The target is the large subunit of nitrite reductase (NAD(P)H) from Streptomyces lincolnensis, possibly a single domain of it.

Target sequence: MASGKNRIVRRGNPDDAFAALHVCEDGTLLGAAAINDPHTVRAARRIQERKKRVDPALLADPTTNLRRLAR

Starting nanobody, numbered sequentially along the chain: QVQLVEYGGGSVQAGGYLRLSCVASGSIYSLLSVGWYRQAPGKERELVASITSSGFTYYADSVKGRFTISRDNAKNTVYLQMNSLKPEDTAVYYCAAVRDGPDLEIYWGQGTQVTVSS

Predicted complex (target, then binder):
Amino acid sequence: MASGKNRIVRRGNPDDAFAALHVCEDGTLLGAAAINDPHTVRAARRIQERKKRVDPALLADPTTNLRRLAR
Amino acid sequence: QVQLVEYGGGSVQAGGYLRLSCVASGSIYSLLSVGWYRQAPGKERELVASITSSGFTYYADSVKGRFTISRDNAKNTVYLQMNSLKPEDTAVYYCAAVRDGPDLEIYWGQGTQVTVSS
Repeated sequence: MASGKNRIVRRGNPDDAFAALHVCEDGTLLGAAAINDPHTVRAARRIQERKKRVDPALLADPTTNLRRLAR
Repeated sequence: QVQLVEYGGGSVQAGGYLRLSCVASGSIYSLLSVGWYRQAPGKERELVASITSSGFTYYADSVKGRFTISRDNAKNTVYLQMNSLKPEDTAVYYCAAVRDGPDLEIYWGQGTQVTVSS
């Protein structure tokens, strides 16, 4: 597995709604954790279940519609 | 439907600079992101920098402060300005674009060699 090539991608504001996404460099989503942001966790789980590869920049960009990426 | 061509590779001495260009056929605004990846011999391809359609930029830690990604929408071109180059930056650099659709599609350029000698 892509151990040693993993990155933490952060979305949102730590003082409010925040998510941390664990991503391989190939765009595979390994996991997600969030505070006050259940929508991001739900979308991330769908992306993971569908085995989609996603550019880390898109995951980090707060304007990205993660639900659309998860389709 | 998306073709990507990289330009600007070459050989430079450490401390030098290069500017790579990635020219896309079609409208670059129809893409969700365009990024630069690199692959050195014997290593896996790694993300260097990416810019999204909203203009959000993302950089690998190894290049932050030295490389800048930007785009010119009129020319359908994404640039990578590489400053303070190090021998460790030696690799084939590939442009990659993510297109929105029923499924996400990733398009790759053919690559351009960057060689940094000490």

All structures and outcomes below are computed predictions, and none has been checked by experiment.

## Candidate 1

F56Y/L104I gives a predicted gain over the starting design. In CDR2, Y56 lies against target A60, D61 and P62, just as the phenylalanine does. In CDR3, L104 touches target L69, whereas I104 reaches both R68 and L69, and the backbone of binder P102 gains a hydrogen bond to target R71. The new contacts suggest a closer fit of CDR3, although neither edit is tested alone. Both are carried forward in the running best.

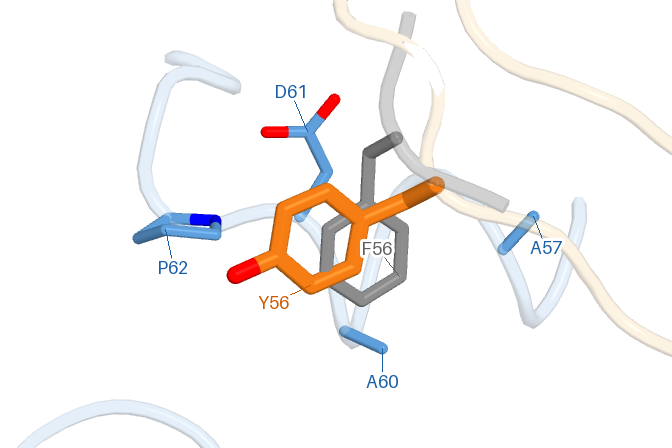
Close-up of F56Y beside target A57, A60, D61 and P62, with the old side chain in gray, the new one in orange and target residues in blue. Here and below, any dashes link polar atoms that lie close in one sampled model; the discussion ignores those that don't recur across predictions.

## Candidate 2

S33D/Y56F is strongly disfavored by the calculation, which finds no reliable binding mode. In the running best, S33 of CDR1 hydrogen-bonds to target D55 and rests against target L58. Aspartate would put a negative charge next to another carboxylate and a nonpolar side chain. Because F56 is already accommodated in the starting design, S33D is the likelier cause.

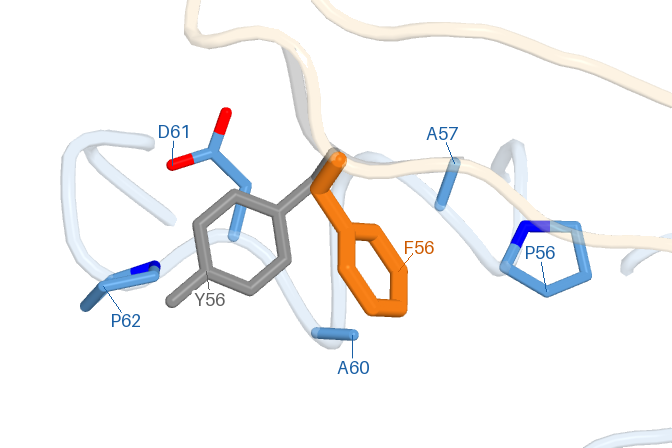
Y56F overlaid on the earlier design's pose, with target P56, A57, A60, D61 and P62.

## Candidate 3

Y56L/I104D brings a large predicted loss, and the complex cannot be modelled with confidence. Leucine removes the ring that covers target A60, D61 and P62. Aspartate replaces the hydrocarbon that I104 presents to target R68 and L69. Although a carboxylate might pair with the arginine, it would be costly to bury against the leucine.

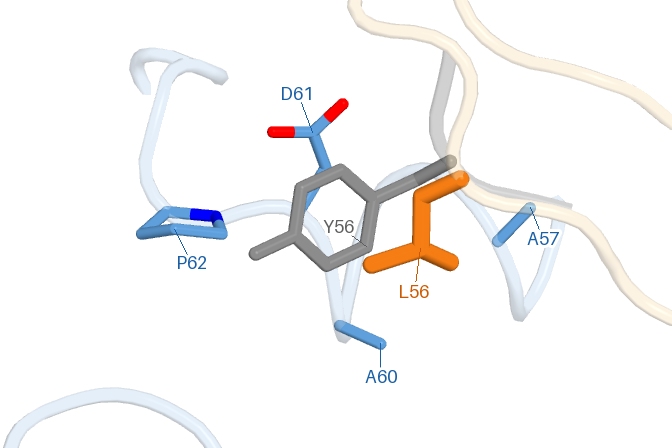
Y56L shown with target A57, A60, D61 and P62.

## Candidate 4

Y56L/Y58W is level with the running best by the score and is not retained. Binder L56 keeps target A60 and D61 and exchanges P62 for A57. Also in CDR2, Y58 contacts target R7, P56 and A57 and hydrogen-bonds to R7; W58 gives up that bond but extends to target V9. The backbone of binder D61 gains a hydrogen bond to target E25. These changes may offset one another. Since L56 is tolerated here, I104D becomes the main suspect in candidate 3.

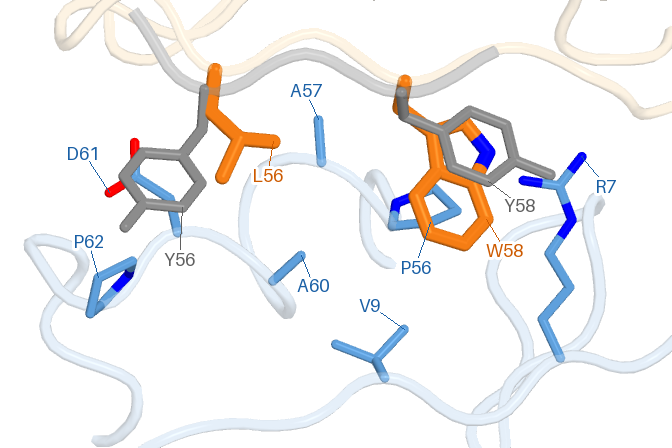
Y56L and Y58W among target R7, V9, P56, A57, A60, D61 and P62.

## Candidate 5

S33G/D100N is far inferior by the score, with no dependable placement on the target. Glycine removes the hydroxyl that bonds to target D55, along with the side-chain contact to target L58. In CDR3, asparagine removes the charge with which D100 forms a salt bridge to target R68. Two separate polar anchors are altered at once, so this candidate cannot show which matters more.

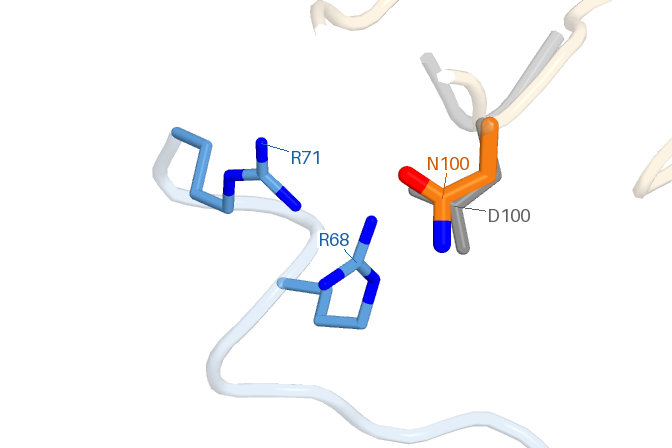
D100N superimposed on the earlier design's pose, near target R68 and R71.

## Candidate 6

For Y56H/D100W, the calculation returns a large loss and an uncertain arrangement of the two chains. Histidine offers target A60, D61 and P62 a smaller, more polar ring than tyrosine. Tryptophan cannot reproduce the salt bridge from D100 to target R68, and its bulk may crowd that site. Either edit could contribute.

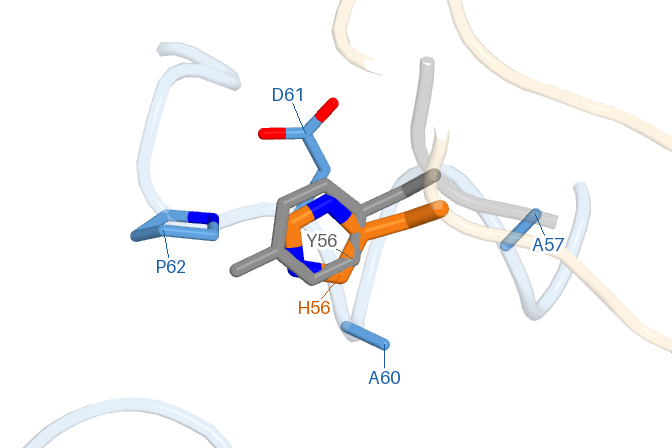
The Y56H site with target A57, A60, D61 and P62.

## Candidate 7

Y56R/T57F is heavily disfavored, and no credible complex emerges. Arginine could in principle pair with target D61, but it replaces the ring lying across that residue and its neighbors A60 and P62. Binder T57 only grazes target A57, so little direct contact is at stake there. A much larger phenylalanine might instead disturb the shape of CDR2, though the two effects cannot be separated.

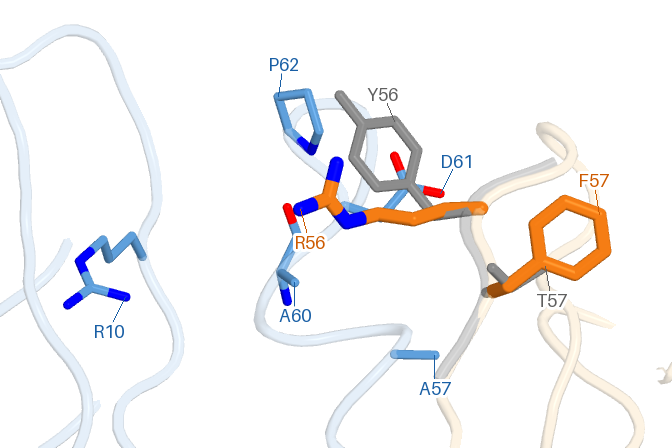
Y56R and T57F alongside target R10, A57, A60, D61 and P62.

## Candidate 8

G101S/P102A leaves the score essentially unchanged, and the running best stands. G101 of CDR3 is only marginally in touch with target R68 and R71, whereas S101 makes a backbone hydrogen bond to R68. A102 loses the backbone bond from P102 to target R71, and binder I104 no longer rests against R68. Elsewhere, binder D61 gains contact with target K5 and a backbone bond to target E25. This part of CDR3 appears able to trade contacts with little net effect.

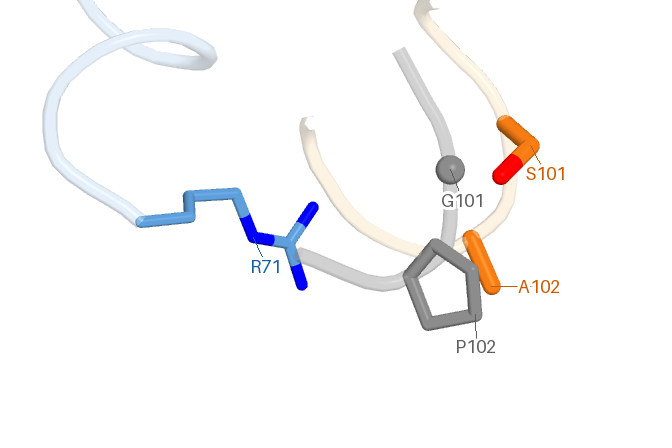
G101S and P102A in the vicinity of target R71.

## Candidate 9

D100W/I104V produces a large predicted loss, leaving the binder without a well-defined position. The salt bridge from D100 to target R68 is again removed, and valine offers R68 and target L69 less nonpolar surface than isoleucine. Both candidates containing W100 fare badly, which suggests that a bulky aromatic is unsuitable there, although each has a second edit.

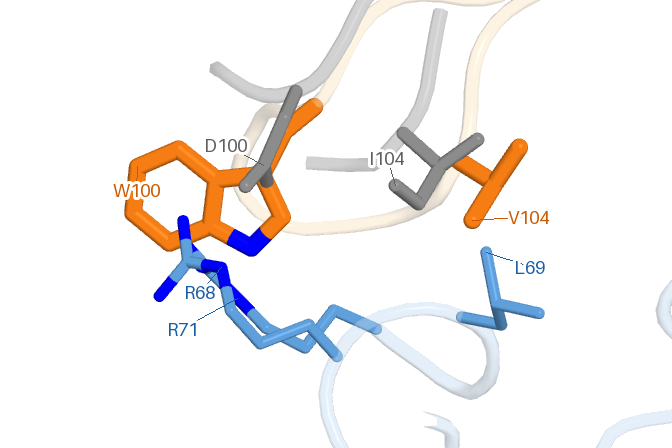
D100W and I104V placed on the earlier design's pose, with target R68, L69 and R71.

## Candidate 10

The calculation strongly disfavors S33H/S54T and does not settle on a binding mode. Histidine is probably too large for the space S33 occupies beside target D55 and L58. In CDR2, S54 hydrogen-bonds to target D61; threonine keeps a hydroxyl but adds a methyl group that could hinder it. Every replacement of S33 accompanies a large loss, pointing to a need for a small hydrogen-bond donor, though none is tested alone.

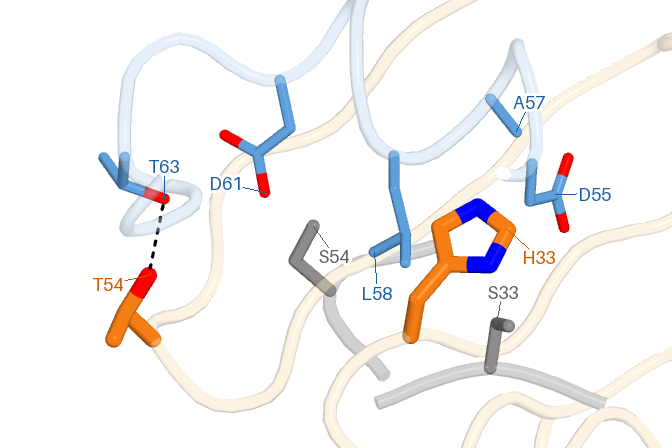
S33H and S54T with target D55, A57, L58, D61 and T63.

## Candidate 11

With L32M/D100N, neither a gain nor a loss is predicted, and the edits are not kept. M32 in CDR1 preserves the nonpolar contact that leucine makes with target L58. N100 replaces the salt bridge and close packing against target R68 with a hydrogen bond to the same residue. A neutral polar partner for R68 therefore seems sufficient, which makes S33G the more probable source of the loss in candidate 5.

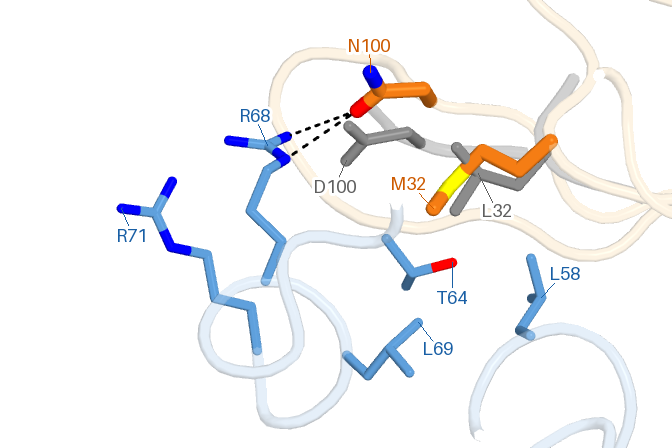
L32M and D100N with target L58, T64, R68, L69 and R71.

## Candidate 12

Y58F/D103E is superior to the running best by the score. F58 loses the tyrosine's hydrogen bond to target R7 but stays against R7, P56 and A57 and adds target V9 and E25. In CDR3, D103 only brushes target R71, and E103 has no persistent target contact. Binder D61 gains a backbone hydrogen bond to target E25, and binder E46 is no longer close to that like charge, while the bond from binder P102 to target R71 is lost.

Broader packing and reduced repulsion are plausible explanations, but neither edit is isolated. The V9 contact and the E25 backbone bond also occur in candidate 4 without a net gain. Both edits join Y56 and I104 in the new running best.

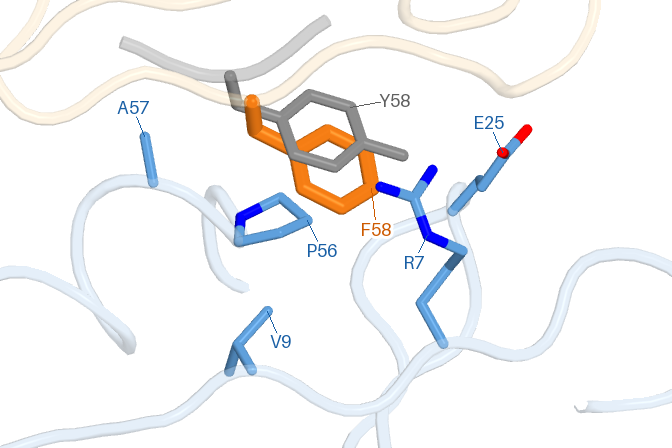
Y58F amid target R7, V9, E25, P56 and A57.

## Candidate 13

Y56F/V98T results in a predicted loss. F56 contacts the same target residues as tyrosine, A60, D61 and P62, and T98 in CDR3 still meets target L58, as valine does. Binder F58 loses its contact with target E25. These small differences do not clearly explain the outcome. Placing a hydroxyl against the nonpolar L58 may carry a cost, as may removing the one on Y56.

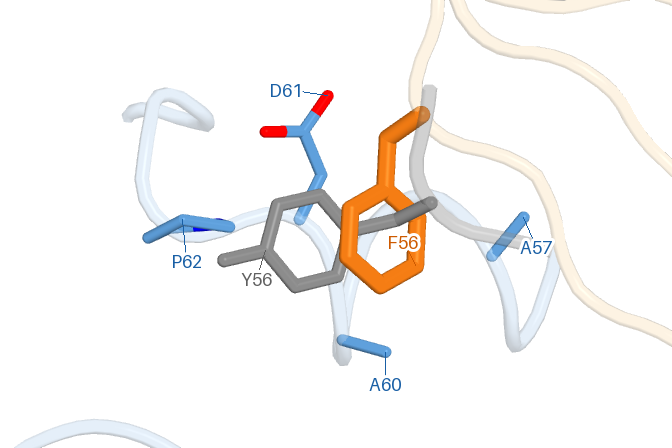
Y56F next to target A57, A60, D61 and P62.

## Candidate 14

S50M/Y59W ranks far below the running best, with no trustworthy model of the complex. S50 of CDR2 is another hydrogen-bond partner of target D55. Methionine cannot fill that role and needs more room. Binder Y59 bonds to target R7 through its backbone, which tryptophan could in principle preserve. S50M is thus the more obvious liability, although the larger ring may also contribute.

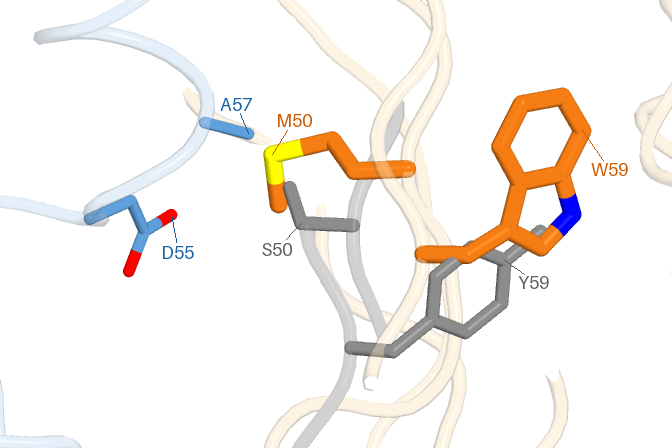
S50M and Y59W shown with target D55 and A57.

## Candidate 15

Y56E/G101T is inferior by the score. E56 keeps contact with target A60 and D61 but loses P62, and it brings a negative charge toward the acidic D61. T101 retains the backbone hydrogen bond that G101 makes to target R68 in the running best, while binder I104 loses contact with R68. That contact also disappears with S101 in candidate 8 at no net cost, so the glutamate may be the greater burden.

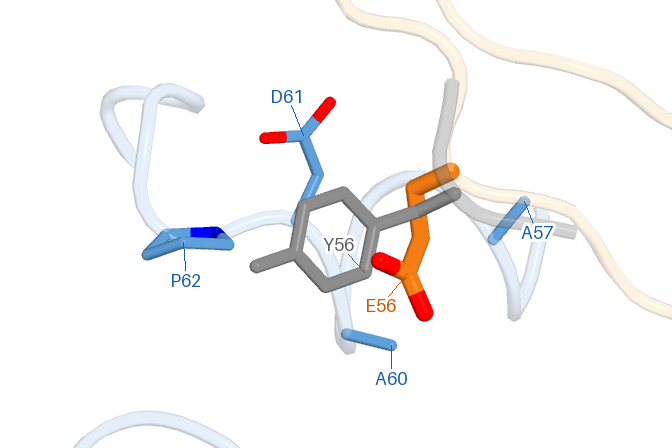
Y56E beside target A57, A60, D61 and P62.

## Candidate 16

S50V/Y56E gives a large predicted loss, and the binding mode becomes uncertain. Valine has no hydroxyl to offer target D55, and glutamate again replaces the ring over target A60, D61 and P62. Candidate 15 also contains E56 yet keeps a defined interface, so S50V probably accounts for the further drop. This agrees with the result for the candidate carrying S50M.

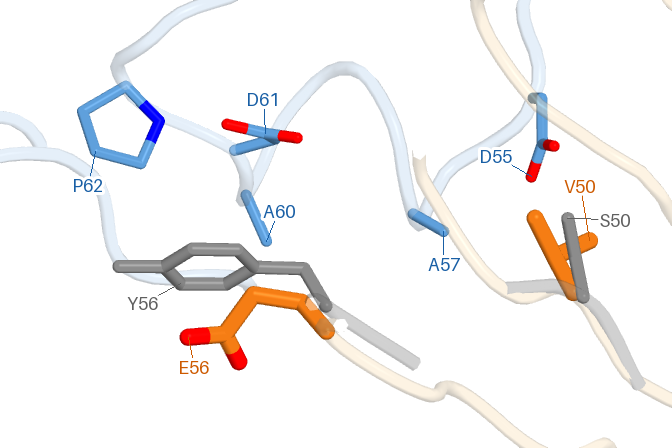
S50V and Y56E mapped onto the earlier design's pose, with target D55, A57, A60, D61 and P62.

## Final design and target preferences

The best design overall is candidate 12, which carries F56Y/Y58F/D103E/L104I. It is far superior to the starting design by the score, and its predicted interface is of moderate confidence.

Final sequence: QVQLVEYGGGSVQAGGYLRLSCVASGSIYSLLSVGWYRQAPGKERELVASITSSGYTFYADSVKGRFTISRDNAKNTVYLQMNSLKPEDTAVYYCAAVRDGPEIEIYWGQGTQVTVSS

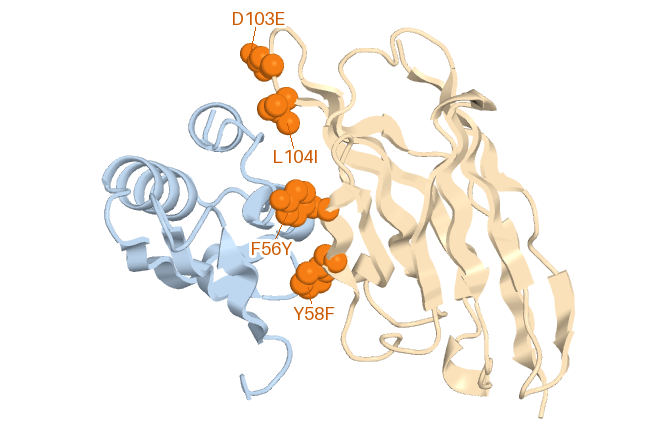
The whole final complex, with the target in pale blue, the binder in pale orange and the side chains that differ from the start as orange spheres.

The predictions favor a binder that covers the target segment from D55 to P62, with small hydroxyl side chains facing its acidic residues. Binder S33 and S50 both bond to target D55 and appear the least replaceable, while binder T52 and S54 bond to target D61. Nonpolar side chains meet the intervening helix, with binder L47 against target P56, and V98 and either leucine or methionine at 32 against target L58.

The best-scoring combination has tyrosine at binder position 56, over target A60, D61 and P62, and phenylalanine at 58, spanning target R7, V9, E25, P56 and A57. Leucine and tryptophan at these respective positions are tolerated as a pair. Binder Y59 and D61 further engage target R7, through a backbone hydrogen bond and a salt bridge. At target R68 and L69, the predictions favor aspartate or asparagine at binder position 100 and a nonpolar residue such as isoleucine at 104.

On the evidence of these paired edits, the calculation disfavors replacing binder S33 or S50, introducing a charge at 56, and placing tryptophan at 100 or aspartate at 104. Threonine at 98 is also suspect.